# A nanobody on the strands of CheW

The surface we are looking at is mostly beta strand, with small hydrophobic side chains set among polar and charged ones. It belongs to the chemotaxis protein CheW, from an unclassified Spirochaetota bacterium, and our binder is a nanobody.

The target sequence: MLEEYNQDSAQYLSFYLAGKLFAFDVLKTREVLQYTNITPIPCTPPYVVGVLNLRGNVVTVMDLRVKFGLGDVSITDDTAIIIVEVNYEDEITVVGALVDGVKGVMRFEKDQIEPPPKIGMKLSADLINGIGKLDGNFVVMLNVDRVFSEEDLSFAKETLISHGEVFLDSASETVA

The starting nanobody: EVQLVESGGGLVQAGGSLRLSCVASGIPLQLYEIAWYRQPPGNERDWVATIIFNKTKYADSVKGRFTVSRDNAKNTLYLQMNSLEPEDTATYYCWDEENKIWGQGTLVTVSS

Folding the sequences together gives this model.
Amino acid sequence: MLEEYNQDSAQYLSFYLAGKLFAFDVLKTREVLQYTNITPIPCTPPYVVGVLNLRGNVVTVMDLRVKFGLGDVSITDDTAIIIVEVNYEDEITVVGALVDGVKGVMRFEKDQIEPPPKIGMKLSADLINGIGKLDGNFVVMLNVDRVFSEEDLSFAKETLISHGEVFLDSASETVA
Amino acid sequence: EVQLVESGGGLVQAGGSLRLSCVASGIPLQLYEIAWYRQPPGNERDWVATIIFNKTKYADSVKGRFTVSRDNAKNTLYLQMNSLEPEDTATYYCWDEENKIWGQGTLVTVSS
């Protein structure tokens, strides 16, 4: 049967934060960038790294390690920015997620995904679609639309308006 | 449905160059581990090169002569083949490691 899995499997882009594997639904991911210059924005939450110019669009970048309270921020050759689409109330906001590195796309069957544990996780279970188990790895499967709060999205939009004009005037810091 | 379509094959003299294309649909290529393979006439498919994200790897037989690149806007993978030898004659395929999908292939013939 060519359709033996009707909608029971999904592909996730897996990545590292502080030595642990996390993942986003690949359908929410636009692209992955190698780490590059990010223009800092003053007076922002600690997890807001700044903005970058992605082909003429200003994108706010947030450090998931800082946001999740996972410790040190180190930039290496593996450091990456995952560009994701966040849907809130039928509106799409594009944000960048700074991560320690990208492992790649993994396919999980329904029986390889368990509900998030109720106890023993730093992250709220509301942010997690499940725990994937594949090839000896445990992968925290994040819900892109919940990881970034309404406050984060409103801040990202306000930052885009406030710094988009200034950023365009300083066009020398363009990425891609 | 994931599909990969190769093109750019043809007849070329030894020492020449050729650029192959692999156009993907159904996936954003830049997120997937994609490889080039080749099948010489009467032989099995041999690995040529792999790209995942921003990392590339090459078989020893093609290092320094072949280069993989990607155009994310066109969702297209390229194989630039330089200093071609008759031994490079093969049907060239792109391969999506995660989805286990082959393209249909494009024939490269290198005349001596």

Numbering runs sequentially along each chain, with no antibody scheme. Every structure is modeled, and every verdict on binding is a prediction drawn from the modeled interface.

At the outset, the binder's CDR1 sets L31 against target T29, E31 and V32, and Y32 against target Q11, V26 and V105. In CDR2, F53 covers target V32, L33 and A80, while K55 pairs with target D78. In CDR3, E98 and N99 reach toward target R107. Each round applies swaps to the incumbent, the best design so far.

## Round 1: N54H + E98L

We begin with N54H + E98L, and predicted binding is stronger. In CDR2, N54 only grazes target Q34, whereas histidine's ring rests against it. In CDR3, leucine gives up glutamate's contact with target M106 and its hydrogen bond to the target R107 backbone, but stays on target V105, plausibly a better neighbor for a hydrocarbon than for a charge. Binder F53 also reaches target L13. The swaps share the credit, and both carry forward.

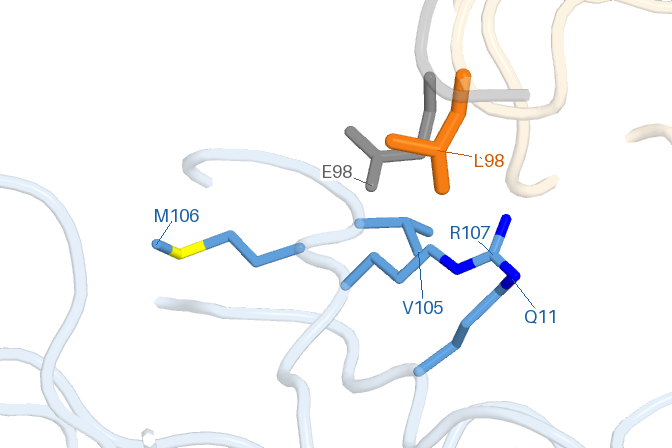
E98L beside target Q11, V105, M106 and R107, with the old side chain gray, the new one orange and target residues blue. Dashes in these pictures mark polar contacts in a single prediction; a bond that most other predictions lack is treated as absent in the text.

## Round 2: P28K + I52H

P28K + I52H is computed to be favorable. Proline in CDR1 merely brushes target V26; lysine, which unlike proline can donate hydrogen bonds, bonds to the target T29 backbone. In CDR2, position 52 goes from no stable contact to skimming target K103 and G104. Binder Q30 moves its hydrogen bond from the backbone of target R30 to that of V32. Lysine's bond may explain the gain, though it is not tested alone. This becomes the incumbent.

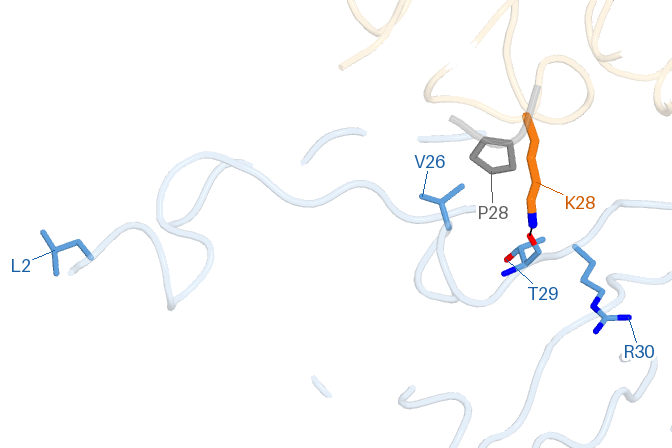
P28K with target V26, T29 and R30.

## Round 3: H52Y + F53M

With H52Y + F53M we get a poorer predicted binder. Tyrosine at 52 stays as peripheral as histidine. Binder F53 lies across target L13, V32, V102 and G104, and methionine only grazes them. A flat, rigid ring probably covers this nonpolar patch better than a flexible chain. We keep the incumbent.

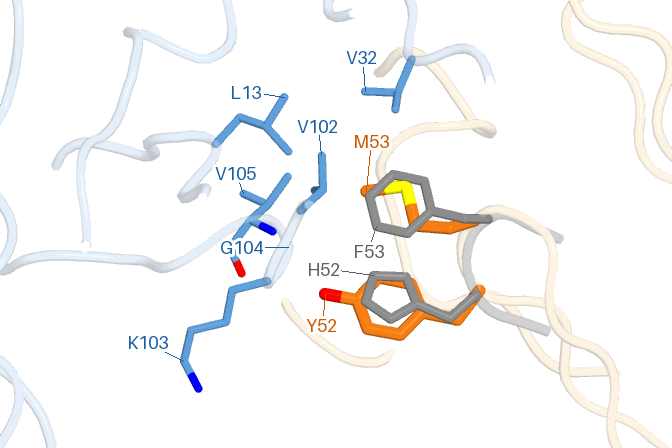
F53M and H52Y with target L13, V32, V102 and G104.

## Round 4: K28T + Y32R

K28T + Y32R brings a predicted loss. The short threonine drops lysine's bond to the target T29 backbone. Arginine preserves tyrosine's hydrogen bond to target Q11 and its contact with target V105, but leaves target V26. Either missing contact could matter, and neither swap stays.

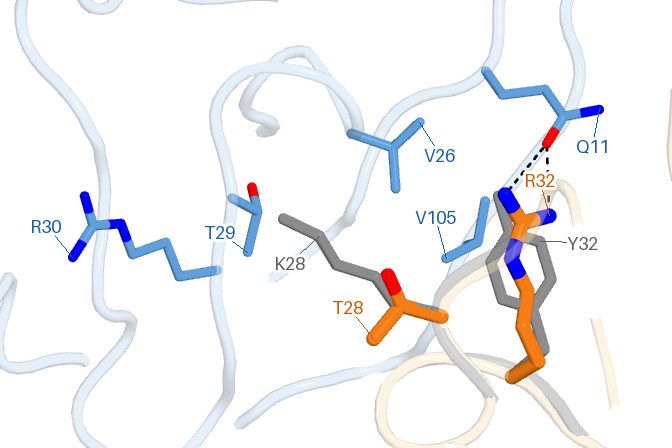
Y32R and K28T with target Q11, V26, T29 and V105.

## Round 5: L31F + Y32F

For L31F + Y32F, predicted binding is much weaker. Phenylalanine at 31 keeps leucine's partners, target T29 and E31, and adds target L13, V26, V32 and V105. At 32, removing the hydroxyl removes the bond to target Q11, and the ring leaves target V26. Broader hydrophobic contact apparently does not make up for that, so the incumbent stands.

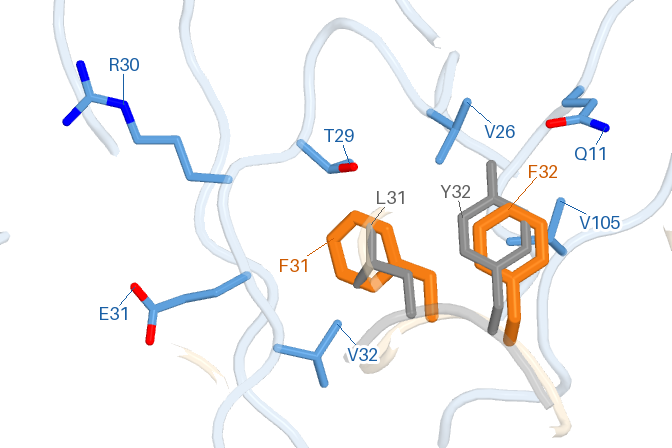
L31F and Y32F with target Q11, V26, T29, E31 and V105.

## Round 6: Y32I + N99D

Y32I + N99D is computed to be strongly unfavorable. Isoleucine holds none of tyrosine's target contacts. Aspartate at 99 forms a salt bridge with target R107, replacing asparagine's hydrogen bonds to target Q11 and R107. Both positions thus let go of target Q11, which likely outweighs the new charge pair. We discard both swaps.

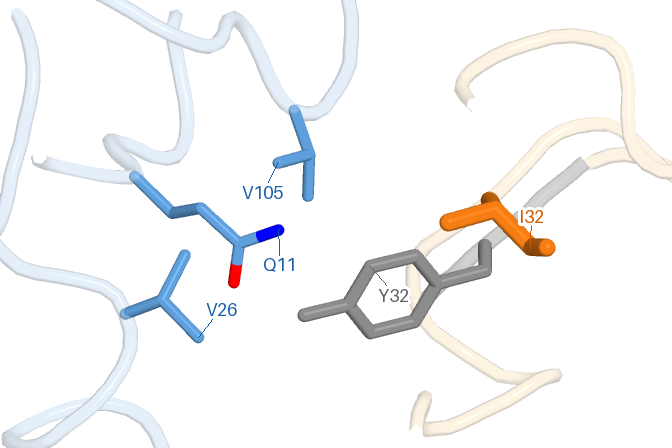
Y32I with target Q11, V26 and V105.

## Round 7: Y32E + F53Y

Y32E + F53Y is expected to be a much weaker binder. Glutamate hardly reaches target Q11 and V105, and its charge seems ill suited to a site lined by valines. Tyrosine at 53 retains target V32 and V102 but loses L13 and G104. Binder N99 also releases target Q11. The incumbent remains.

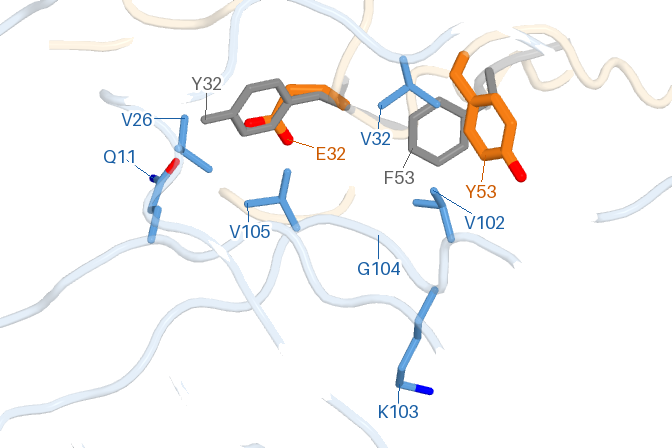
F53Y and Y32E with target Q11, V32, V102 and V105.

## Round 8: Q30Y

Q30Y, in CDR1, gives a predicted loss. Glutamine rests on target V32 and bonds to its backbone; tyrosine instead bonds to the target R30 backbone and leans on target E31. Meanwhile binder L31 loses target E31, and binder K55 loses its salt bridge to target D78. The bulky ring may unsettle neighboring contacts. Glutamine stays.

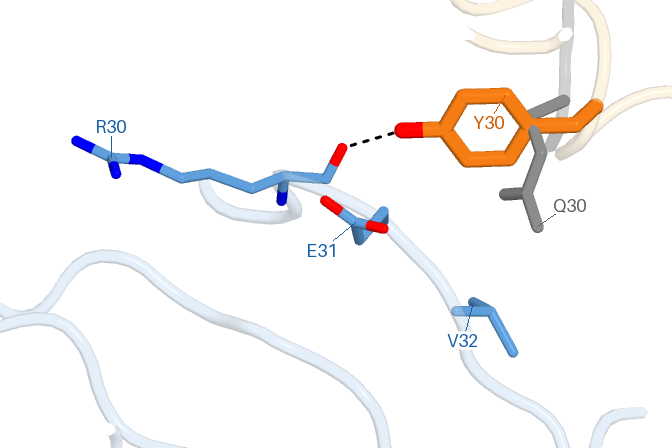
Q30Y with target R30, E31 and V32.

## Round 9: L31F + F53T

L31F + F53T makes a far poorer predicted binder. Phenylalanine at 31 again spreads widely, now adding a backbone-to-backbone hydrogen bond with target V105. Threonine at 53 keeps only target V102, probably leaving much of that nonpolar patch uncovered. This is another large predicted loss involving F31, so we cannot assume it is harmless. Neither swap is kept.

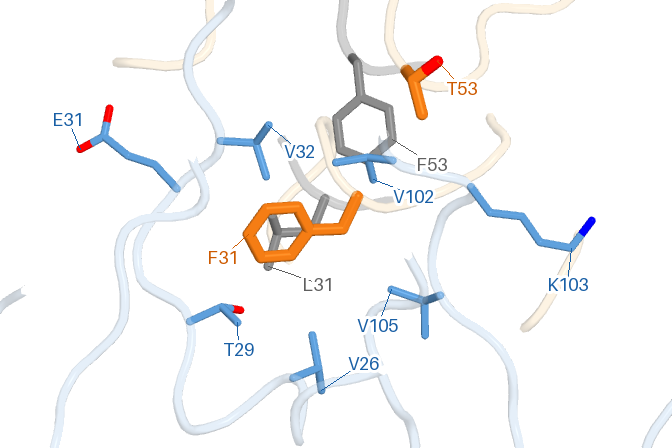
L31F and F53T with target V26, V32, V102 and V105.

## Round 10: Q30L + L31A

Predicted binding is far weaker with Q30L + L31A. Leucine at 30 lies against target R30 and E31, but its side chain cannot replace glutamine's hydrogen bond. Alanine at 31 leaves target T29 and E31 and seems too small to settle elsewhere. New hydrogen bonds from binder K28 to the target L27 backbone and binder N72 to target E31 do not rescue it, and the incumbent holds.

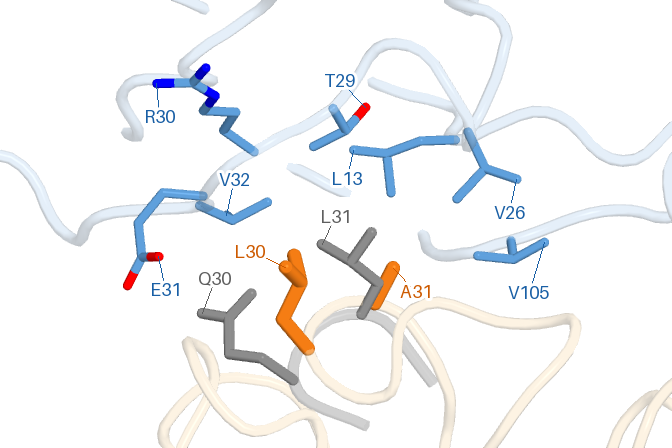
L31A and Q30L with target T29, R30, E31 and V32.

## Round 11: L31M + Y32F

L31M + Y32F comes out as a large predicted loss. Methionine keeps target T29 and E31 and extends to L13, V26 and V32. Phenylalanine at 32 touches target Q11 and V105, but has no hydroxyl to bond with and again misses target V26. As in round 5, we can suspect the hydroxyl without separating it from the swap at 31. Both are dropped.

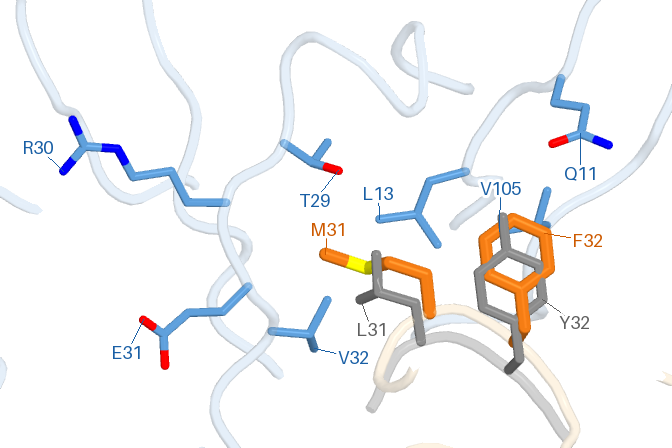
L31M and Y32F with target Q11, L13, T29, E31 and V105.

## Round 12: L29V

L29V is expected to be a stronger binder. Neither leucine nor valine at this CDR1 position has a lasting target contact. Yet binder Q30 returns its hydrogen bond to the target R30 backbone and rests on target E31, while binder H54 takes over bonding to the target V32 backbone. The smaller, branched valine may reshape the loop, an indirect effect we can only infer. This is our new incumbent.

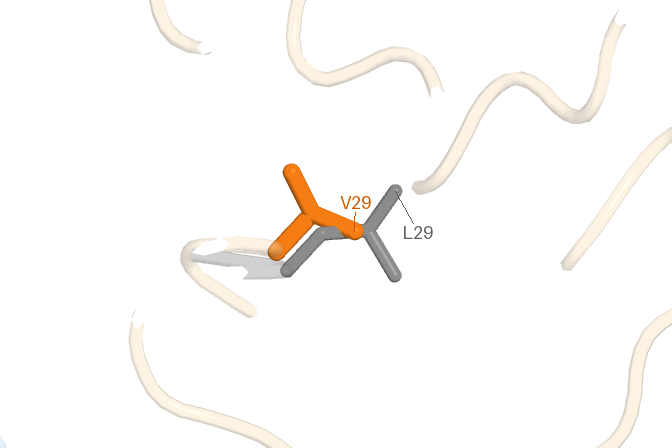
L29V, with no target residue close enough to be drawn.

## Round 13: Y32L + F53Y

Y32L + F53Y is computed to be highly unfavorable. Leucine loses target Q11 and V26 and scarcely meets V105. The binder shifts: Y53 keeps target V32 but moves toward Q34, D78 and A80, bonding to the backbones of target L33 and T79. Binder L31 trades target T29 and E31 for V105. The new contacts seem a poor substitute for the old, and we retain the incumbent.

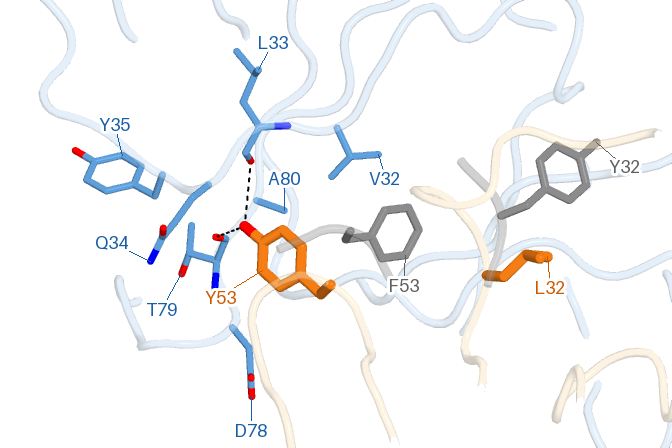
F53Y and Y32L with target V32, L33, Q34, D78, T79 and A80.

## Round 14: K28R + Y32L

K28R + Y32L also leaves predicted binding much weaker. Arginine extends lysine's backbone bonding from target T29 to V26 and R30 as well. But leucine at 32 holds nothing, the binder shifts again, and binder Q30 loses target R30 and E31. Tyrosine may help fix how the whole loop sits. The incumbent is unchanged.

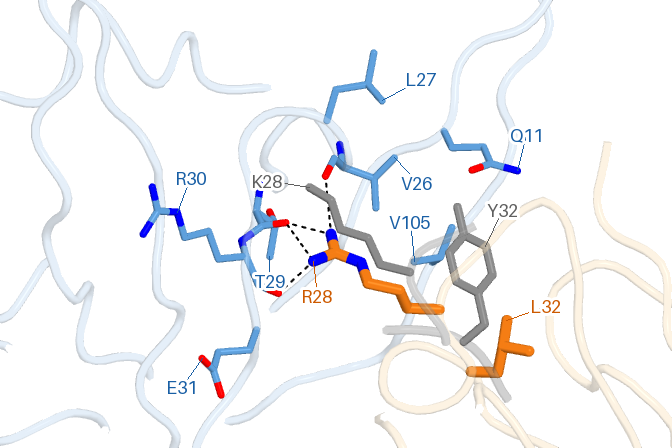
K28R and Y32L with target Q11, V26, T29 and R30.

## Round 15: K28R + F53Y

K28R + F53Y yields a poorer predicted binder. Arginine bonds to the backbones of target V26 and T29. Tyrosine at 53 bonds to the target V102 backbone but gives up L13 and G104. Binder H54 loses its bond to target V32, and binder L98 leaves target Q11. The added polar contacts appear not to repay those lost, so we keep neither swap.

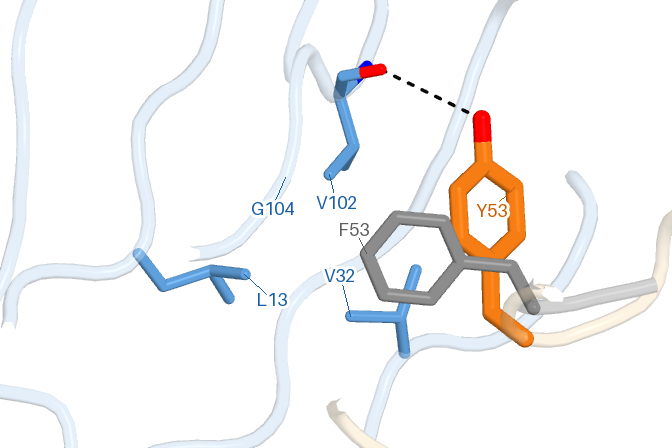
F53Y with target L13, V32, V102 and G104.

## Round 16: L31I + Y32L

L31I + Y32L produces a large predicted loss. The incumbent's L31 rests on target T29 and E31, and its Y32 bonds to target Q11. The variant cannot be placed reliably on the target, so we have no new contacts to explain the result, and we set it aside.

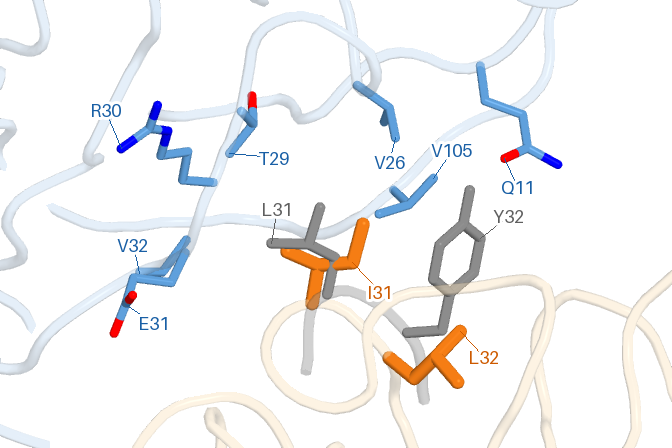
L31I and Y32L with target Q11, V26, T29, E31 and V105.

## The resulting design

The best design is the incumbent from round 12, carrying P28K + L29V + I52H + N54H + E98L. It is expected to be a much stronger binder than the start, and its interface is modeled with confidence.

Its sequence: EVQLVESGGGLVQAGGSLRLSCVASGIKVQLYEIAWYRQPPGNERDWVATIHFHKTKYADSVKGRFTVSRDNAKNTLYLQMNSLEPEDTATYYCWDELNKIWGQGTLVTVSS

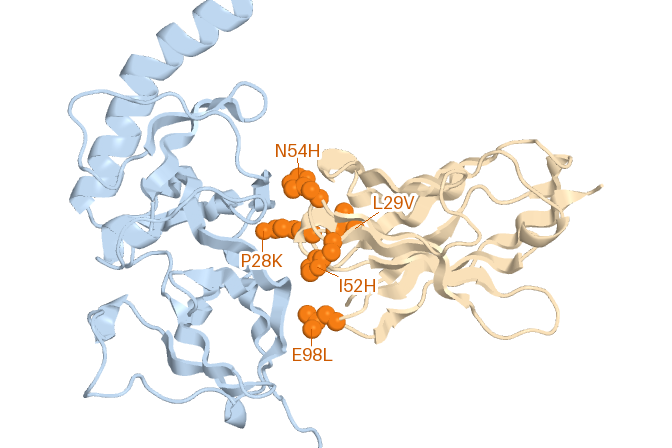
The whole final complex, with the target pale blue, the binder pale orange and side chains that differ from the start as orange spheres.

## What this target wants

The predictions favor tyrosine at binder position 32, offering a hydrogen bond to target Q11 and a ring for V26 and V105. Every replacement comes with a predicted loss, smallest for arginine, which keeps that bond. They also favor phenylalanine at 53, across target L13, V32, V102 and G104, and leucine at 31, against target T29 and E31. These positions are only ever changed alongside another, so the evidence is a recurring pattern.

Around them, the models favor polar side chains that reach the target's backbone: binder K28 to target T29, Q30 to R30, and H54 to V32 and Q34. In CDR3, hydrophobic L98 suits target V105, and neutral N99 bonds to target Q11. Valine at binder position 29 seems to help indirectly.

The predictions argue against giving up the bonds to target Q11, putting a small, flexible or hydroxyl-bearing side chain at binder position 53, or placing tyrosine at 30. Extra packing at 31 and extra hydrogen bonds at 28 bring no predicted gain when paired with swaps at 32 or 53.